Client: The surface covered by this minibinder is an exposed strand and a neighboring helix of the DUF4410 domain-containing protein from Campylobacter vulpis.

Target sequence: MQTKGEISKEFLYANAKCGDSEEERYLQKQIINQLKIKNIYGRDLNIKCKILHFDEGNRFARYMVGFGAGAATTTIKIELENQQNEKIGEFEVSAEMKMGAFGGSALNTLEESAVKIVNFVEKNYIK

Starting binder: HKTLEEALKEQMEEDREEMLRRLKEAEENGEEAPVFQFSYSYESPNGRVTLRNPPASFSLASQ

Predicted structure:
């Protein structure tokens, strides 16, 4: 017998709203871009997001030293709500980028997190 | 039906497989790839639970 806490693929679309900081606006943009790429952007499921921790690390250390130096980290709180603004799920996603690669920046942790969040929503909540 | 906990565990397994694929492809191409480590936490009846994959480099060594 299953009770509260079960999830089901009952939504057609998802939207996202994060907080007002520059990092949160960037994260929101990345989530919406991913929703559009998957053709599921729209009103139905509300993805609420807030950055709890964002450490840019040191890009020069990642690039010049490597070996985990200057790691970028972020922690994002996700709340999922239906159209009646009822919370149907809540979890946190933490990401860490350790190696200095060309093009690696602190914003890459937000981009990768957005991909993970949208993949998760599409798989588990979208029809 | 699937619970949030079960869905996050599945996501964690997929993250591990993806990172392993990226590292293998980079090695084959003689390239360096950024290593992303993802973890997820959620509230359970027994308190806060955190799900964390080991670092991808350690996973490769253990295989």
């Amino acid at each position: 017998m299953q009770t509260k806490g079960e999830i089901s693929k009952e939504f057609l679309y998802a939207n996202a709203k994060c907080g007002d900081s520059e990092e949160e606006r960037y994260l929101q943009k990345q989530i919406i871009n991913q929703l559009k790429i998957k053709n599921i952007y729209g009103r139905d499921l509300n993805i609420k997001c807030k950055i709890l921790h964002f450490d840019e690390g040191n890009r020069f250390a990642r690039y010049m030293v490597g070996f985990g130096a200057g790691a970028a980290t972020t922690t994002i709180k996700i709340e999922l709500e239906n159209q009646q603004n009822e919370k149907i799920g809540e979890f946190e996603v933490s990401a860490e980028m350790k190696m200095g690669a060309f093009g690696g920046s602190a914003l890459n942790t937000l981009e990768e997190s957005a991909v993970k969040i949208v993949n998760f929503v599409e798989k588990n909540y979208i029809k | 039906h699937k619970t949030l906990e079960e869905a996050l565990k599945e996501q964690m397994e997929e993250d591990r497989e993806e990172m392993l694929r990226r590292l293998k492809e980079a090695e084959e191409n003689g390239e360096e790839a950024p290593v992303f480590q993802f973890s997820y936490s959620y509230e359970s009846p027994n308190g806060r639970v955190t799900l964390r994959n080991p670092p991808a480099s350690f996973s490769l060594a253990s295989q």

How do they meet?

Consultant: The binder's first strand pairs with the target's strand from E92 to K98, while its first helix lies along the target's helix from E112 to K123. Every structure and binding outcome here is computed, and nothing is measured. Each mutant is compared with the parent, the best design so far.

Client: What do L4A and P34G do to the binder?

Consultant: They are predicted to weaken binding. L4, in the first helix, rests against target F120, whereas alanine only grazes I7. Loop residue P34 sits against target M97, a contact glycine gives up. Either loss of nonpolar surface could be responsible.

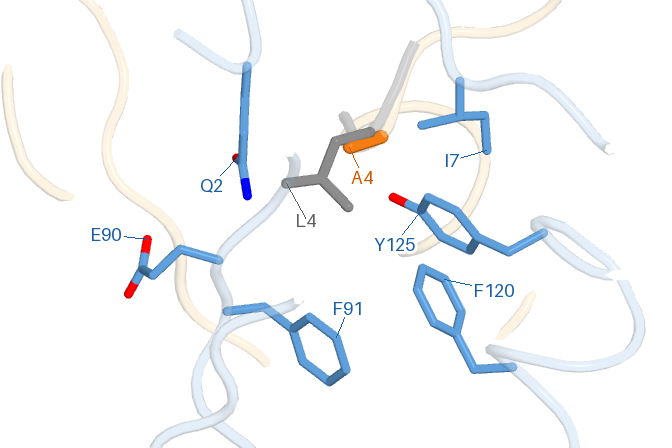
L4A near target I7 and F120, with the old side chain gray, the new one orange and target residues blue. Throughout, dashed lines are the polar contacts of just the one model drawn; the text goes by what most predictions agree on, which may be fewer bonds.

Client: And E32D with F36A?

Consultant: The calculation is indifferent, so the parent stays. On the binder's strand, alanine abandons the contacts of F36 with target M97, N108, T109 and E112. However, loop residue D32 settles against target A101 and F102, and binder F38 gains V93 and S113, which may compensate.

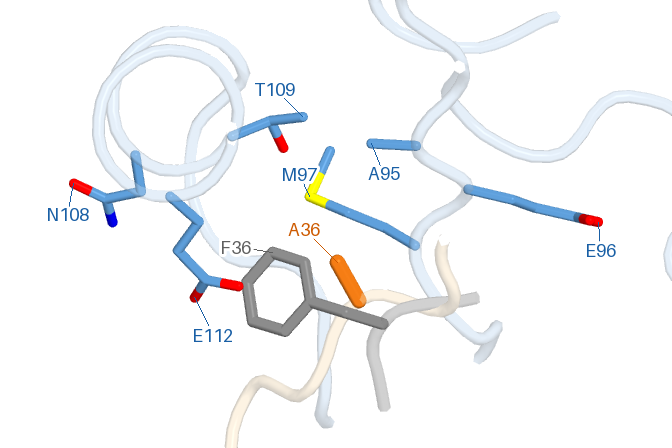
F36A with target M97, N108, T109 and E112.

Client: What about E18Y and P55M?

Consultant: This mutant is disfavored by the calculation. E18, in the first helix, forms a salt bridge with target K116, which uncharged tyrosine cannot replace. Loop position 55 loses a faint touch on target K98, and binder S41 its side-chain hydrogen bond to E92. The missing charge pair is a plausible cause.

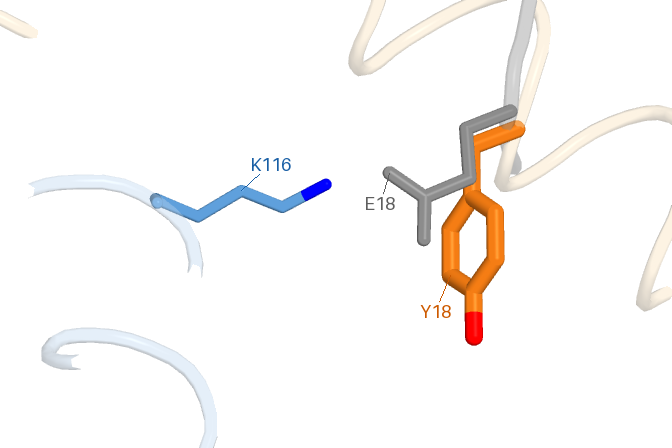
E18Y beside target K116.

Client: How do H1Q, V35I and Q37N fare?

Consultant: Predicted binding is essentially unchanged, and they are not kept. Q1 lies against target E6 as histidine does. Strand positions 35 and 37 lose side-chain contacts with target M99 and K98 but retain their backbone hydrogen bonds, suggesting that the pairing matters more.

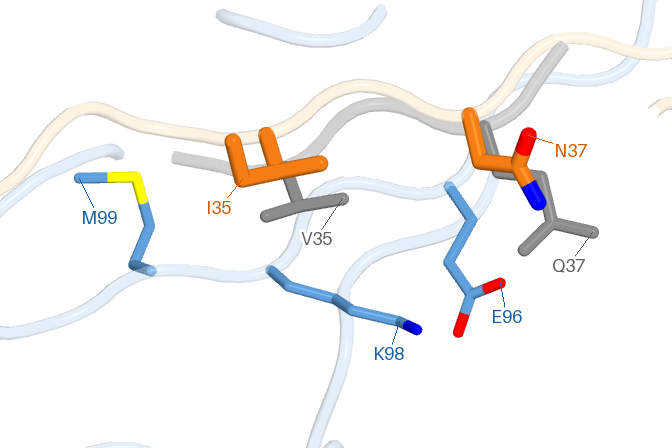
V35I and Q37N opposite target E96, K98 and M99.

Client: Suppose the binder carries K2Y and F38Q.

Consultant: The pair is predicted to destabilize the complex. Y2 keeps the backbone bond to target I7 but loses lysine's hydrogen bond to N124. F38 reaches from the binder's strand to target A95, E112 and K116, and glutamine loses E112. A polar amide probably fills that space less well, though K2Y may contribute.

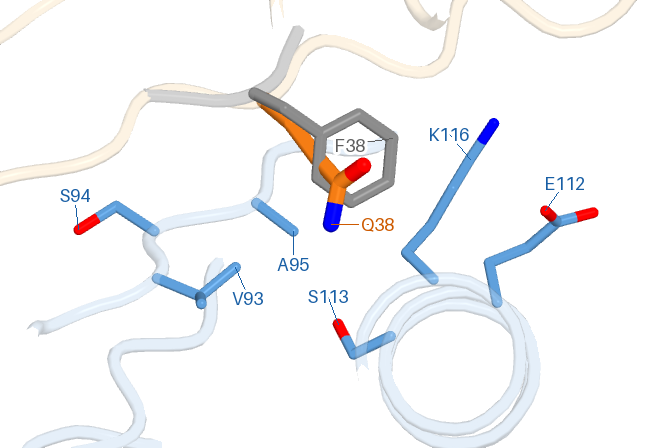
F38Q among target A95, E112 and K116.

Client: What happens with K9R and E18D?

Consultant: The calculation favors them, and this mutant becomes the parent. Both lie in the first helix, where position 9 has no steady target contact with either residue. The shorter D18 keeps the salt bridge to target K116 without E18's closeness to the like-charged E112. Reduced repulsion may help, but the substitutions are not separated.

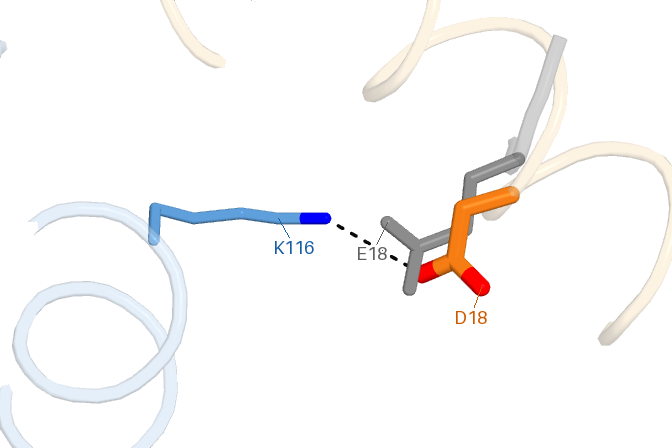
E18D beside target K116.

Client: How about Q37N with E43V?

Consultant: Neither gain nor loss is predicted, so the parent stands. N37 again keeps its backbone bond to target E96 while letting go of K98. Further along the strand, V43 loses a marginal contact with target E90, and binder R48 stops bridging to E90. These contacts appear dispensable here.

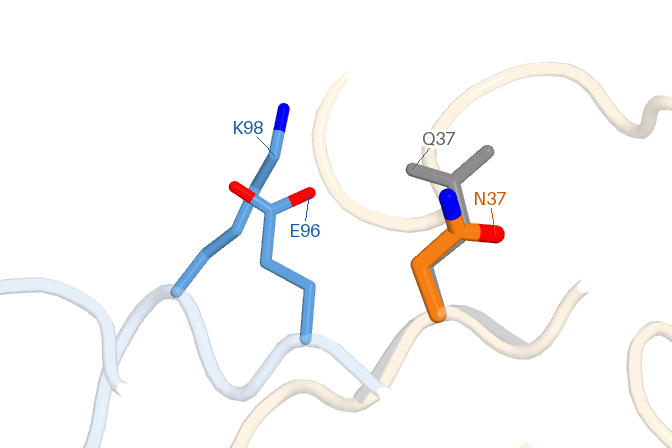
Q37N with target E96 and K98.

Client: And D18A together with L60I?

Consultant: Binding is predicted to weaken. Alanine removes the salt bridge to target K116, and binder R48 loses its bridge to E90. Position 60, in the second helix, has no steady target contact either way. As with tyrosine, the result suggests that position 18 benefits from a negative charge.

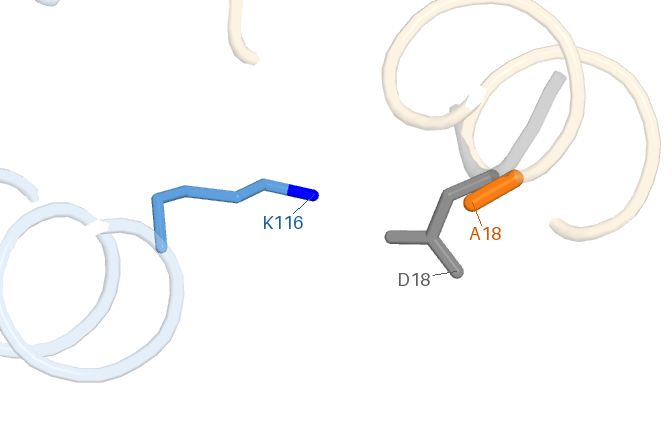
D18A near target K116.

Client: What of L4Y, E14Q and D15E in the first helix?

Consultant: The trio is disfavored by the calculation. Y4 trades target G5 and F120 for I7, E90 and F91, hydrogen bonding to Y125 and the E90 backbone. Meanwhile, Q14 loses the salt bridge to target K123, positions 15 and 18 lose theirs to K116, and binder L8 leaves F91. The new hydrogen bonds apparently cannot make up for this.

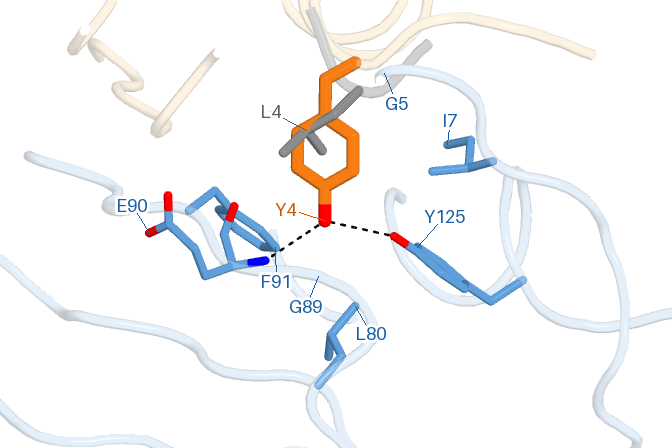
L4Y with target I7, E90, F91 and Y125.

Client: What do L4F, E32A and R48A give?

Consultant: A large destabilization of the complex is predicted. F4 keeps target F120 and adds I7, G89, E90 and F91, but loses the backbone bond to G5. Position 32 stays marginal. On the second strand, A48 forfeits arginine's salt bridges to target E90 and E92. Leaving those acids unpartnered may be costly, as may the bulkier ring.

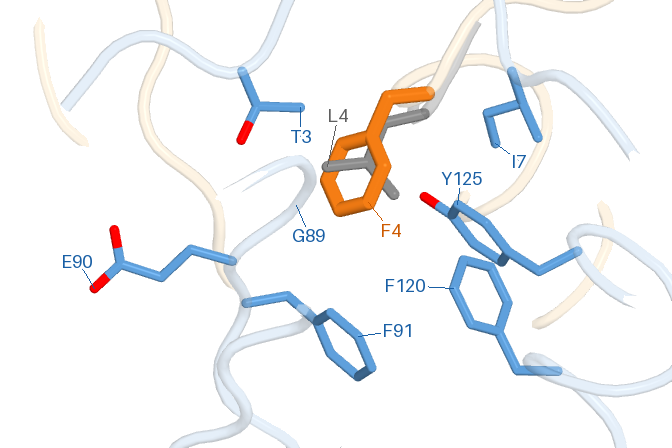
L4F among target I7, F91 and F120.

Client: How does the combination of V35I, Q37N and F58Y do?

Consultant: It is predicted to strengthen binding and becomes the parent. I35 and N37 keep backbone bonds to target K98 and E96, yet shed contacts with M99 and K98. Position 58, in the second helix, has no steady target contact before or after, so contacts do not explain the gain. The strand substitutions are neutral in earlier mutants, which hints at Y58 without isolating it.

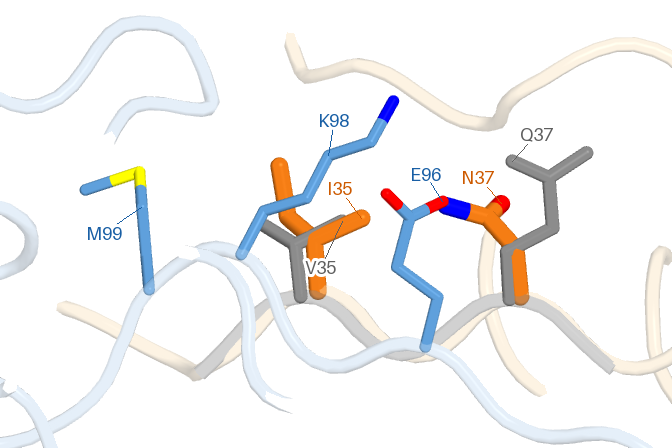
V35I and Q37N alongside target E96, K98 and M99.

Client: What about E13Q and E32L?

Consultant: The prediction stays level, and the parent remains. Helix position 13 does not engage the target with either residue. L32 exchanges a glancing contact with target M99 for packing against F102, and binder F38 gains V93, with no evident benefit.

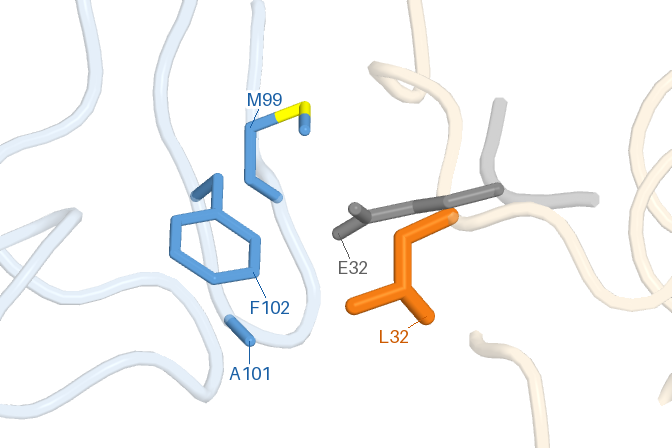
E32L near target M99, A101 and F102.

Client: And E32L paired with E27L?

Consultant: The calculation disfavors this pairing. L32 now lies against target M99 and forms a backbone bond with A101, while helix position 27 stays clear of the target. The contacts offer no explanation. Since E32L is tolerated alongside E13Q, E27L is the suspect, perhaps acting on the binder itself.

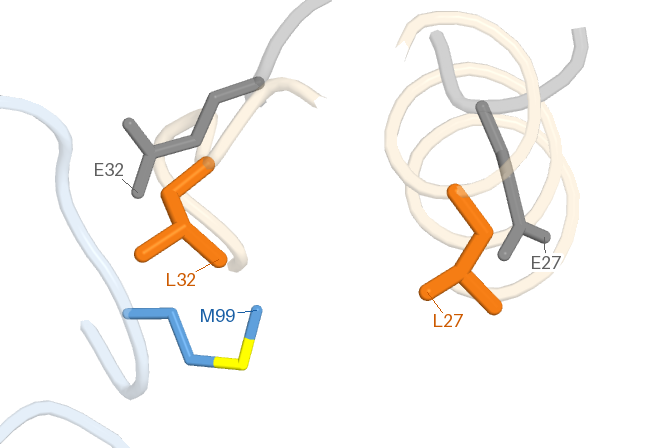
E32L and E27L, with target M99.

Client: What comes of Q11V, R22Y and F38N?

Consultant: They are strongly disfavored, and the calculation cannot place the binder reliably. In the parent, Q11 hydrogen bonds to target N119 and touches F120, R22 bridges to E112, and F38 nestles among A95, E112, S113 and K116. The substitutions remove an amide, a charge and an aromatic ring together, so blame cannot be apportioned.

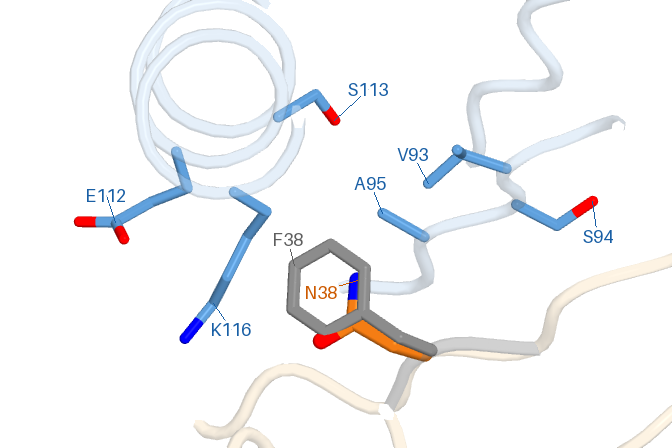
F38N with target A95, E112, S113 and K116.

Client: How do E28A and A33G compare?

Consultant: Weaker binding is predicted. Helix position 28 has no steady target contact, and loop position 33 merely shifts from brushing target M99 to brushing G100 and A101. The contacts reveal little, though glycine might loosen the loop leading into the pairing strand.

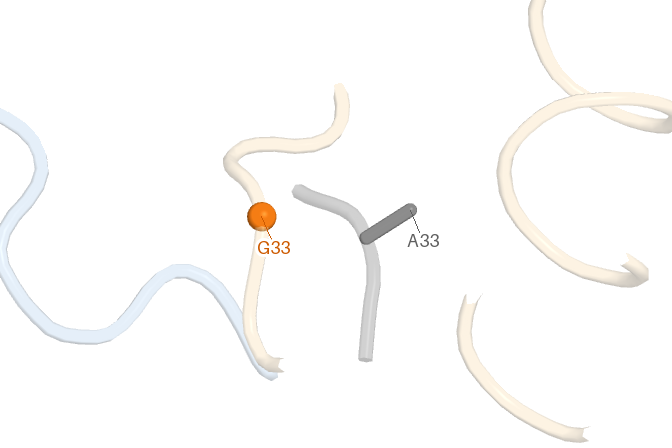
A close-up of A33G.

Client: What about I35V, E43R and A56V?

Consultant: The calculation sees no real difference, so they are not adopted. V35 keeps the backbone bond to target K98, R43 loses a slight touch on E90, and loop position 56 remains out of contact. Either branched side chain seems to serve at 35.

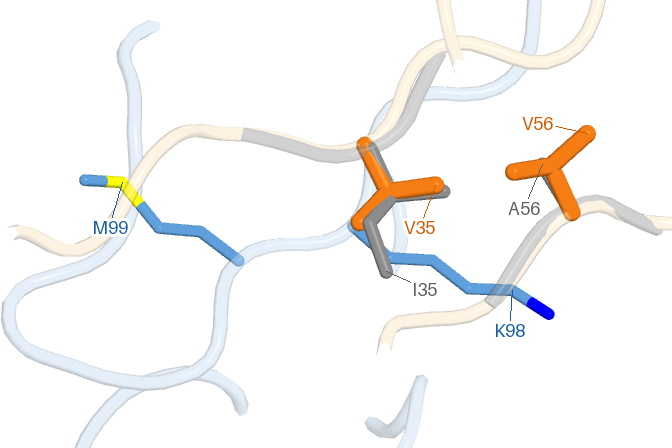
I35V and A56V, with target K98 and M99.

Client: And L8K, E10F and R48L?

Consultant: These are predicted to destabilize the complex severely, leaving no trustworthy binding arrangement. In the parent's first helix, L8 contacts target F91 and F120, an unpromising setting for a charged lysine, while E10 makes no steady contact. Leucine at 48 cannot form arginine's salt bridges to target E90 and E92. Both L8K and R48L are plausible causes.

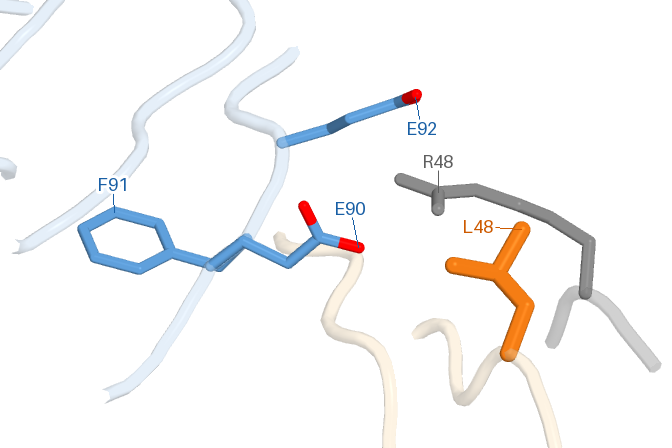
R48L opposite target E90, F91 and E92.

Client: What is the effect of L4H with D15E?

Consultant: Predicted binding weakens sharply. H4 retains target G5 and F120 and adds hydrogen bonds to Y125 and the E90 backbone. E15 still touches target K116 but again fails to form aspartate's salt bridge. The longer acid may misplace its charge, or histidine may suit the aromatic surroundings poorly.

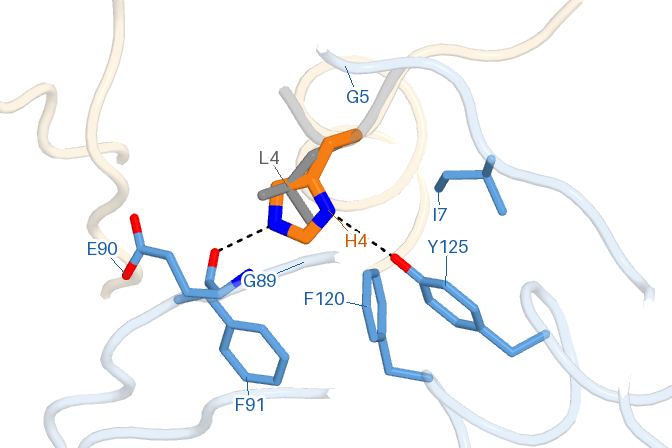
L4H with target G5, E90, F120 and Y125.

Client: What about H1Q, D18E and N53A?

Consultant: The mutant is disfavored by the calculation. Q1 keeps target E6 and adds a hydrogen bond to the I7 backbone, E18 still bridges to K116, and loop position 53 stays out of contact. No lost attraction explains this, though it fits a preference for aspartate at 18.

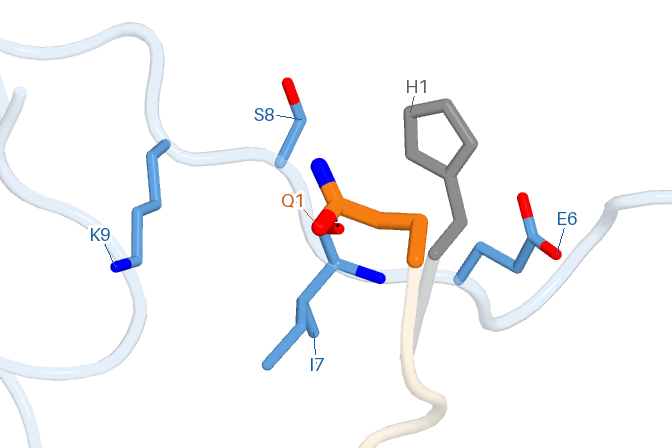
H1Q near target E6 and I7.

Client: Which design is best overall?

Consultant: The one carrying K9R, E18D, V35I, Q37N and F58Y. It has a confidently modelled interface and is predicted to bind more strongly than the start.

Its sequence: HKTLEEALREQMEEDREDMLRRLKEAEENGEEAPIFNFSYSYESPNGRVTLRNPPASYSLASQ

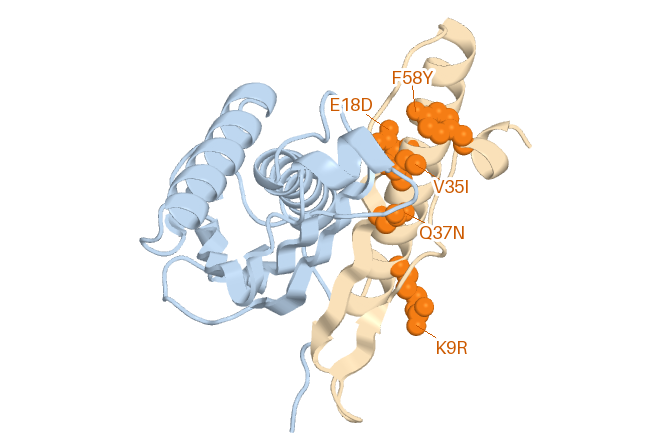
The final complex, with the target pale blue, the binder pale orange and side chains that differ from the start as orange spheres.

Client: So what does this target want from a binder?

Consultant: The predictions favor a strand whose backbone pairs with target E92, S94, E96 and K98, with latitude in the side chains at binder 35 and 37. They favor nonpolar packing from L4 and L8 around target F120 and F91, and from F38 between the target's strand and helix. F36 appears more negotiable.

They also favor complementary charges: binder E14 against K123, the short acids D15 and D18 against K116, R22 against E112, and R48 against E90 and E92.

Because the substitutions come in groups, individual preferences remain inferences. Still, the predictions argue against alanine or rings at 4, lysine at 8, glutamate at 15, amides at 38, glycine at 33 or 34, and removing the charge at 18 or 48. Extra contacts alone bring no dependable predicted gain, especially when existing salt bridges are lost.